# Antibody substitutions at the SdhE interface

Target, the FAD assembly factor SdhE from Sphingomonadales: MNDNDSPAHRLARMKFRAWHRGTREADYMIGCFFDTRHAGWDAAALDWFERLLEEDDVDIMAWALGTQPVPAAFEGPEMDAMRRLDYVDIPR

Starting antibody Fv: VH: QVQLVQSGAEVKKPGSSVKVSCKASGYDFRVLSIHWVRQAPGQGLEWMGEIFIAIGTIDYNQRFKGRVTITADESTSTAYMELSSLRSEDTAVYYCARMDYSEGIRKLIWGQGTLVTVSS VL: DIVMTQTPLSLSVTPGQPASISCRSSQSLDDDYSPTKLHWYLQKPGQSPQLLIYEASNRLSGVPDRFSGSGSGTDFTLKISRVEAEDVGVYYCMQDKRDSLTFGQGTKLEIK

In silico complex, binder last:
Amino acid sequence: MNDNDSPAHRLARMKFRAWHRGTREADYMIGCFFDTRHAGWDAAALDWFERLLEEDDVDIMAWALGTQPVPAAFEGPEMDAMRRLDYVDIPR
Amino acid sequence: QVQLVQSGAEVKKPGSSVKVSCKASGYDFRVLSIHWVRQAPGQGLEWMGEIFIAIGTIDYNQRFKGRVTITADESTSTAYMELSSLRSEDTAVYYCARMDYSEGIRKLIWGQGTLVTVSS
Amino acid sequence: DIVMTQTPLSLSVTPGQPASISCRSSQSLDDDYSPTKLHWYLQKPGQSPQLLIYEASNRLSGVPDRFSGSGSGTDFTLKISRVEAEDVGVYYCMQDKRDSLTFGQGTKLEIK
Repeated sequence: MNDNDSPAHRLARMKFRAWHRGTREADYMIGCFFDTRHAGWDAAALDWFERLLEEDDVDIMAWALGTQPVPAAFEGPEMDAMRRLDYVDIPR
Repeated sequence: QVQLVQSGAEVKKPGSSVKVSCKASGYDFRVLSIHWVRQAPGQGLEWMGEIFIAIGTIDYNQRFKGRVTITADESTSTAYMELSSLRSEDTAVYYCARMDYSEGIRKLIWGQGTLVTVSS
Repeated sequence: DIVMTQTPLSLSVTPGQPASISCRSSQSLDDDYSPTKLHWYLQKPGQSPQLLIYEASNRLSGVPDRFSGSGSGTDFTLKISRVEAEDVGVYYCMQDKRDSLTFGQGTKLEIK
């Protein structure tokens, strides 16, 4: 009946939103994070990322780069992983 | 904090090439885009191109018709802009600039500029 | 490509008097889900450009309140309520709606 709410459709919408932030650097940070990590996420982590996608990219980028503190609502292992920056495919 | 330090001024002959360096420090070079912008004497700012370091994606201003090459060396945190087939109208100050997010806003942080003089 | 057109290209202002600079884009700089992609930079003599106003109307921290920005869509204005000697330089509007950056031609502000 409502296949548009399927897990596959939810992931497709999240992927689209992650890669269509409107700046190249935000697309790559947020998009690469989703692409490399989502297969290992449970329901709570998916919910966390979906909430993150509602935030302004300036804020997301500042949290991930460590230039501003992470708000309590977004603290946790997923944000810790995002801050490691090892998913952007840069040697280092 | 984060600094972009460019190579020194150059004097070049028409028809030659110039390669300007832009060394980043105090920030993770890998996740940022570096823009190149030039300014001829008494003229405005002209965007030349951008590189997103992590994956080597590059976007060029088509006005340069393939004369510009932008590269990066991640091991030294240095971006490069090379302009070939130089003409006298390429005399300009060449800037690198990166996008910064440290104040909760998205703003450009500029290098000090590199004067390139093309004269016969 | 988005073309940015500034007027005037040059201003000569008596200290203490106001100044106004207009910027027009060839396409709307508004976005349904993000702030307006129009920013104002000042390049003082011998310096790199410095951000003054972001997203059309927001002053960067440390910029005096005599600077204000306004506008939406394709028409934008930077105002200086009382020009001071340290305000001399070239003012640029800049758009970043797409992957590229495009600057206006610049407006040179001088003191009479």

The site comprised target residues G22 to M29, D56 to Q68 and L85 to R92, mixing charged and hydrophobic side chains. Numbering is sequential within each chain. All structures and binding effects were calculated, and only experiments could confirm them. Each variant was compared with the parent sequence, the best design so far, which was replaced only when predicted affinity increased.

## CDR-H1 at the rim

The first substitution, heavy-chain D28Y, replaced an aspartate that grazed target L85. Predicted affinity decreased. The variant could not be placed reliably, leaving the cause unclear.

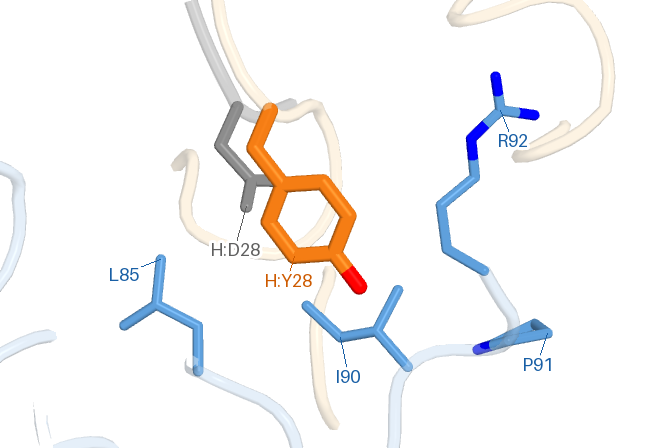
Heavy-chain D28Y overlaid on the parent pose near target L85, with the old side chain gray, the new one orange and target residues blue. Here and below, any dashes link polar atoms that lie close in one sampled model; a bond that most other predictions lack is treated as absent in the text.

Heavy-chain R30E reversed a charge in marginal contact with target R92. This lowered predicted affinity. No dependable pose emerged, so nothing supported the glutamate-arginine pairing that charge alone might suggest.

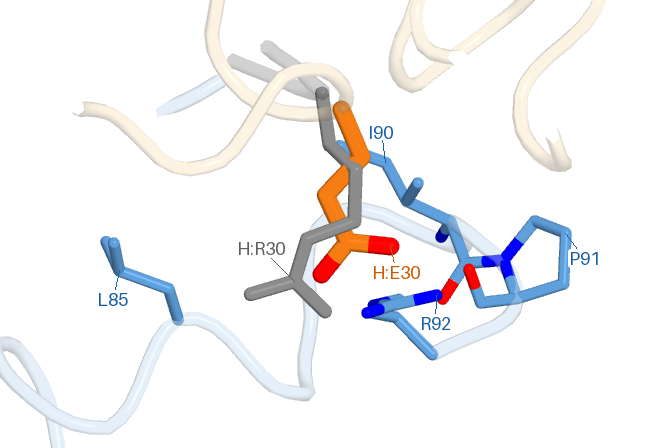
Heavy-chain R30E overlaid on the parent pose near target L85 and R92.

## Around target R24, E25 and Y28

Light-chain D99N neutralized an aspartate that formed a salt bridge with target R24. Predicted affinity fell, and the binding geometry was uncertain. Because asparagine is similar in size, the missing charge was the likely cause.

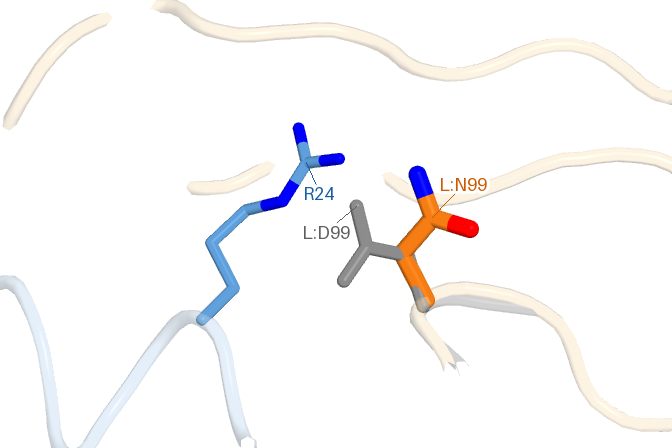
Light-chain D99N overlaid on the parent pose beside target R24.

Heavy-chain F52E put an acid in place of a ring that lay against target R24, E25 and Y28. The result was a decrease in predicted affinity, without a reliable pose. Glutamate probably sacrificed broad aromatic packing and may have repelled target E25.

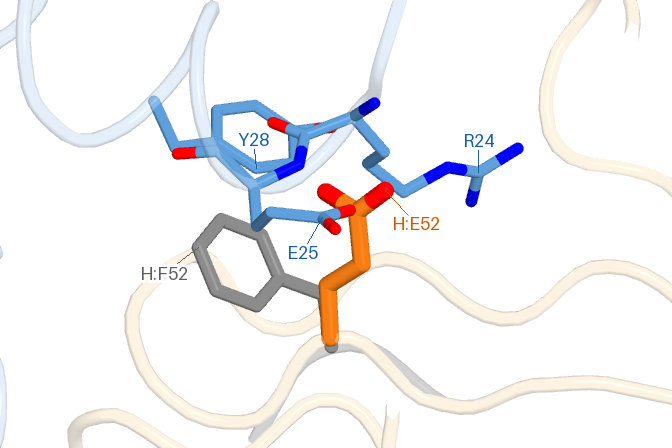
Heavy-chain F52E overlaid on the parent pose among target R24, E25 and Y28.

Heavy-chain T57D changed a threonine that touched target R24 and Y28 and hydrogen-bonded to the latter. Predicted affinity increased, and this variant became the parent sequence. Aspartate kept the hydrogen bond and formed a salt bridge with target R24, plausibly explaining the gain. Elsewhere, heavy-chain S33 gained a hydrogen bond to target E25, while CDR-H3 lost some packing against target V58 and T67.

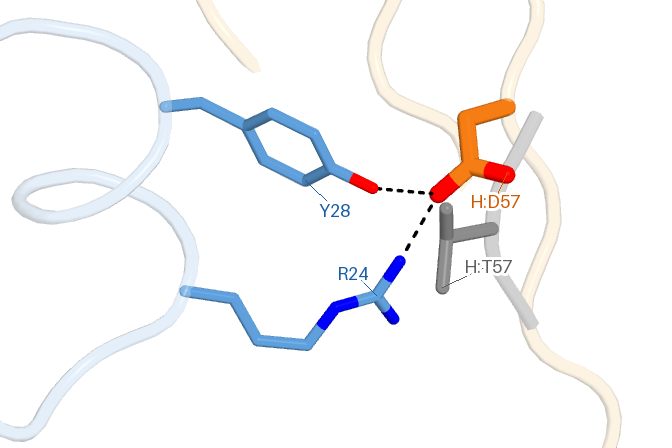
Heavy-chain T57D with target R24 and Y28.

Heavy-chain S33E replaced the serine now bonded to target E25. Predicted affinity decreased sharply. No trustworthy pose was obtained, but a longer, acidic side chain could have both crowded and repelled that glutamate.

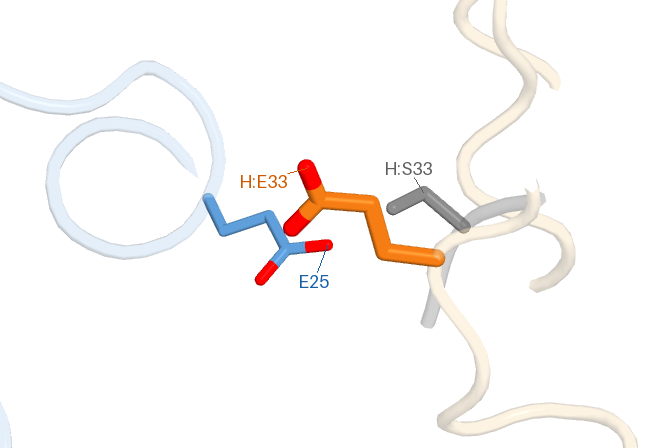
Heavy-chain S33E overlaid on the parent pose beside target E25.

## Loops facing target D56 to Q68

Heavy-chain R106E reversed the charge of an arginine that, in this parent sequence, rested against target T23. Predicted affinity rose, and the substitution was carried forward. Glutamate packed against target V58, and heavy-chain E50 lost its close approach to the like-charged target E25. Heavy-chain V31 gained contact with target V88, heavy-chain S33 switched to a backbone hydrogen bond with target E25, and heavy-chain D57 traded its bond to target Y28 for packing against R24. The benefit may have come from this wider adjustment.

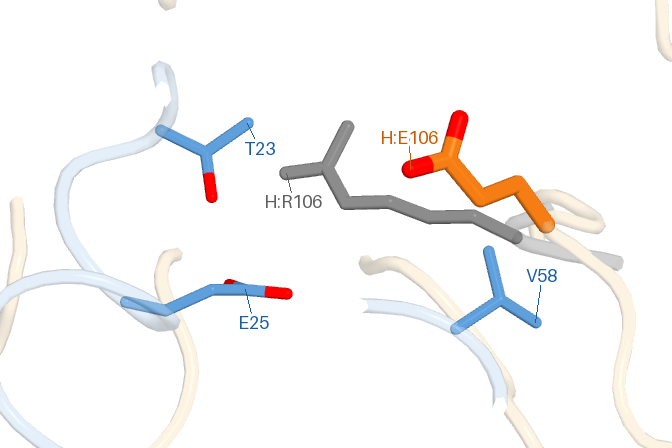
Heavy-chain R106E with target T23, E25 and V58.

Heavy-chain D28G removed the side chain that skimmed target L85. Predicted affinity was essentially unchanged, so the parent sequence stayed. Glycine brushed target L65 and heavy-chain Y27 gained packing against target L65 and T67, while heavy-chain E106 lost contact with target V58. These shifts may have cancelled out.

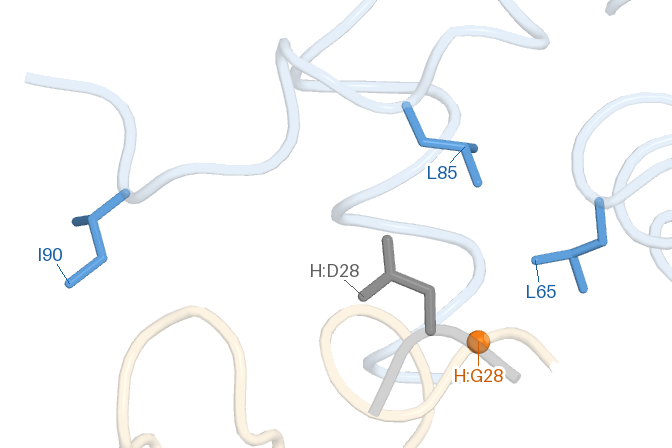
Heavy-chain D28G with target L65, L85 and I90.

Heavy-chain S102K replaced a serine that touched target T67 and made a backbone hydrogen bond with Q68. A large decrease in predicted affinity followed. Lysine may have been too long for this position, although there was no reliable pose to check.

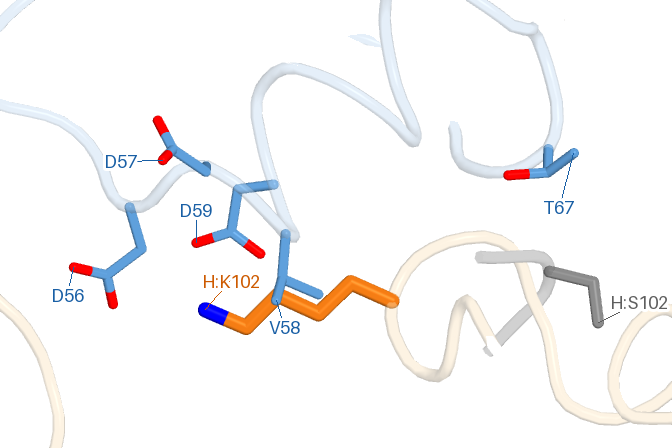
Heavy-chain S102K overlaid on the parent pose near target D59 and T67.

Light-chain P35R exchanged a proline lying against target D56 for arginine. Predicted affinity held about steady, and the substitution was not kept. Arginine preserved the packing and added a salt bridge, but light-chain D31 also came close to target D56, so repulsion possibly offset the attraction.

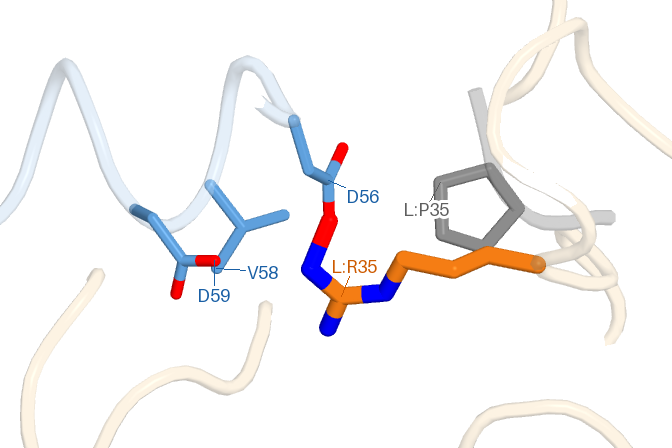
Light-chain P35R with target D56, V58 and D59.

## Heavy-chain loops across the central helix and its flanks

Heavy-chain I55V trimmed one carbon from a side chain touching target Y28. Predicted affinity increased, making this the new parent sequence. Valine contacted both target Y28 and D89. Heavy-chain R30 gained a hydrogen bond to the target L85 backbone, heavy-chain E50 packed against target R24, and heavy-chain D57 recovered its bond to target Y28. The smaller residue probably let the loops settle more closely.

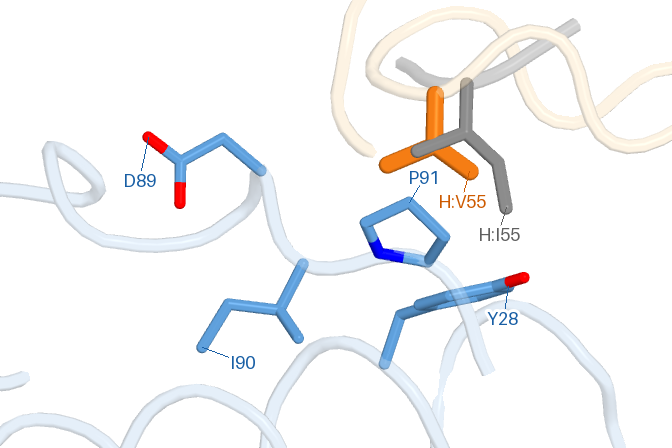
Heavy-chain I55V with target Y28 and D89.

Heavy-chain E106R restored arginine where glutamate touched target V58. Predicted affinity decreased, even though arginine contacted target T23 and V58 and formed a salt bridge with E25. Heavy-chain E50 lost its packing and salt bridge with target R24, and heavy-chain F52 lost contact with target V88. Those losses apparently outweighed the new interactions, consistent with the earlier preference for glutamate.

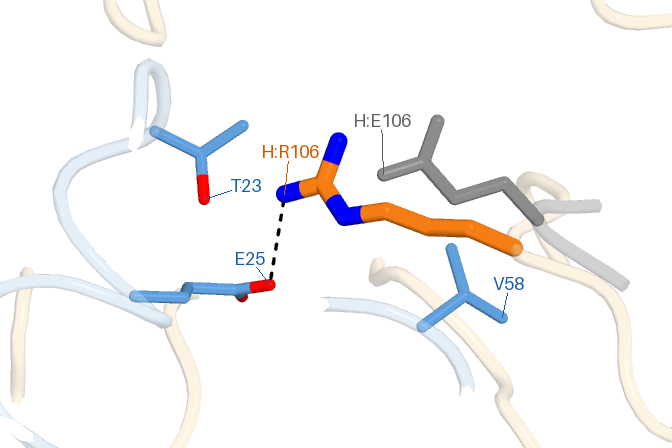
Heavy-chain E106R with target T23, E25 and V58.

Heavy-chain D59Y replaced another salt-bridge partner of target R24. The variant had lower predicted affinity. Tyrosine packed against that arginine and hydrogen-bonded to it, but heavy-chain F52 and D57 stopped packing there. A neutral ring seemed a poor exchange for the charge and may have displaced its neighbors.

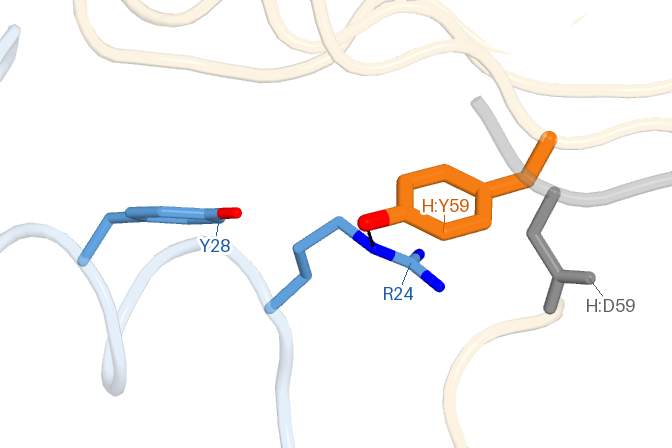
Heavy-chain D59Y with target R24 and Y28.

Heavy-chain A54M lengthened a side chain that sat against target V88. Predicted affinity went down. Methionine reached target D89 as well, but heavy-chain R30 lost its hydrogen bond to the target L85 backbone, suggesting that the bulk disturbed the nearby fit.

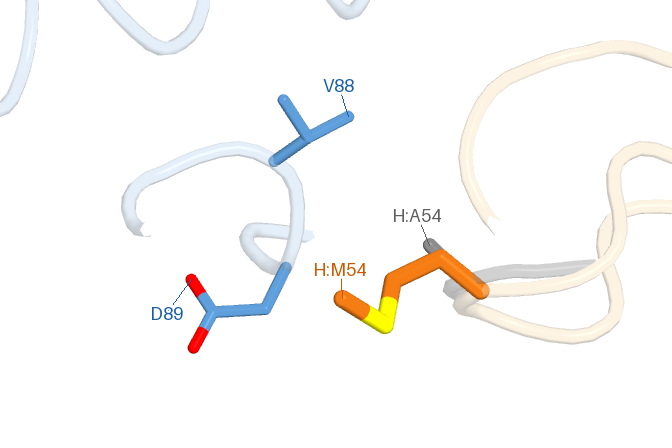
Heavy-chain A54M with target V88 and D89.

Heavy-chain L32Y introduced a ring where leucine contacted target E25 and L65. Predicted affinity dropped steeply. Tyrosine retained only the L65 contact. Heavy-chain V31 lost target M29, heavy-chain S33 exchanged its backbone bond to target E25 for a side-chain bond, and heavy-chain E50 again approached that like charge. The ring was probably too large for CDR-H1 to stay seated.

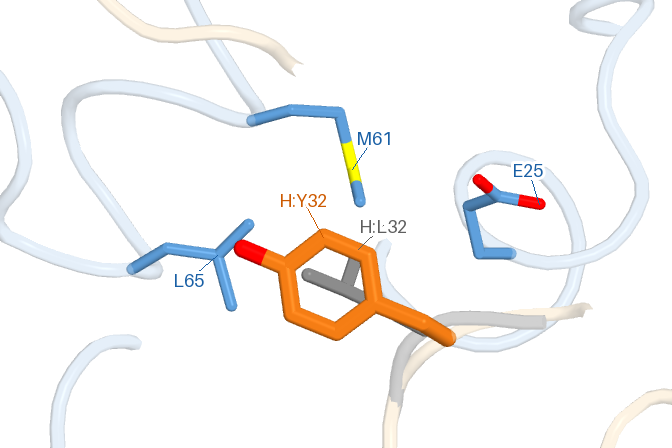
Heavy-chain L32Y with target E25, M61 and L65.

## The whole interface

The best design carried heavy-chain I55V+T57D+R106E, and its predicted affinity was far higher than at the start, with a confidently modelled interface.

Final sequence: VH: QVQLVQSGAEVKKPGSSVKVSCKASGYDFRVLSIHWVRQAPGQGLEWMGEIFIAVGDIDYNQRFKGRVTITADESTSTAYMELSSLRSEDTAVYYCARMDYSEGIEKLIWGQGTLVTVSS VL: DIVMTQTPLSLSVTPGQPASISCRSSQSLDDDYSPTKLHWYLQKPGQSPQLLIYEASNRLSGVPDRFSGSGSGTDFTLKISRVEAEDVGVYYCMQDKRDSLTFGQGTKLEIK

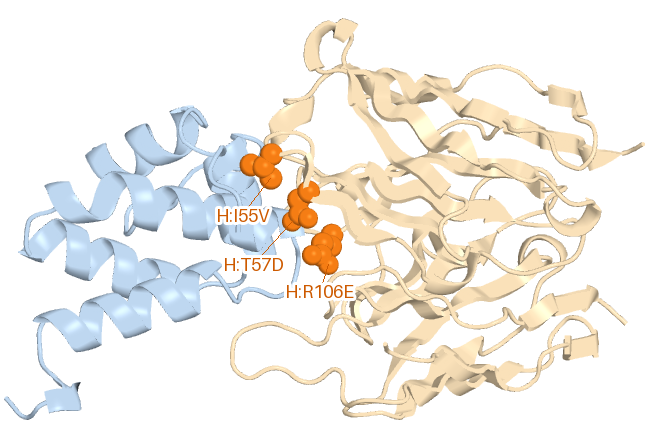
The final complex, with the target pale blue, the antibody pale orange and side chains differing from the start as orange spheres.

The predictions favored acids around target R24: heavy-chain E50, D57 and D59 and light-chain D99 all formed salt bridges with it. Aromatic heavy-chain F52 spanned target R24, E25, Y28 and V88. Heavy-chain Y101, which was never varied, hydrogen-bonded to target E25 and covered the hydrophobic patch of V58, M61, A62 and L65.

Around these anchors, the modelled heavy-chain preferences were leucine at 32, serine at 33 and 102, alanine at 54, valine at 55, arginine at 30 and glutamate over arginine at 106. The predictions argued against neutralizing the partners of target R24, placing acids beside target E25, or enlarging the compact contact residues. An added salt bridge was not enough by itself to raise predicted affinity, probably because the surrounding fit mattered too.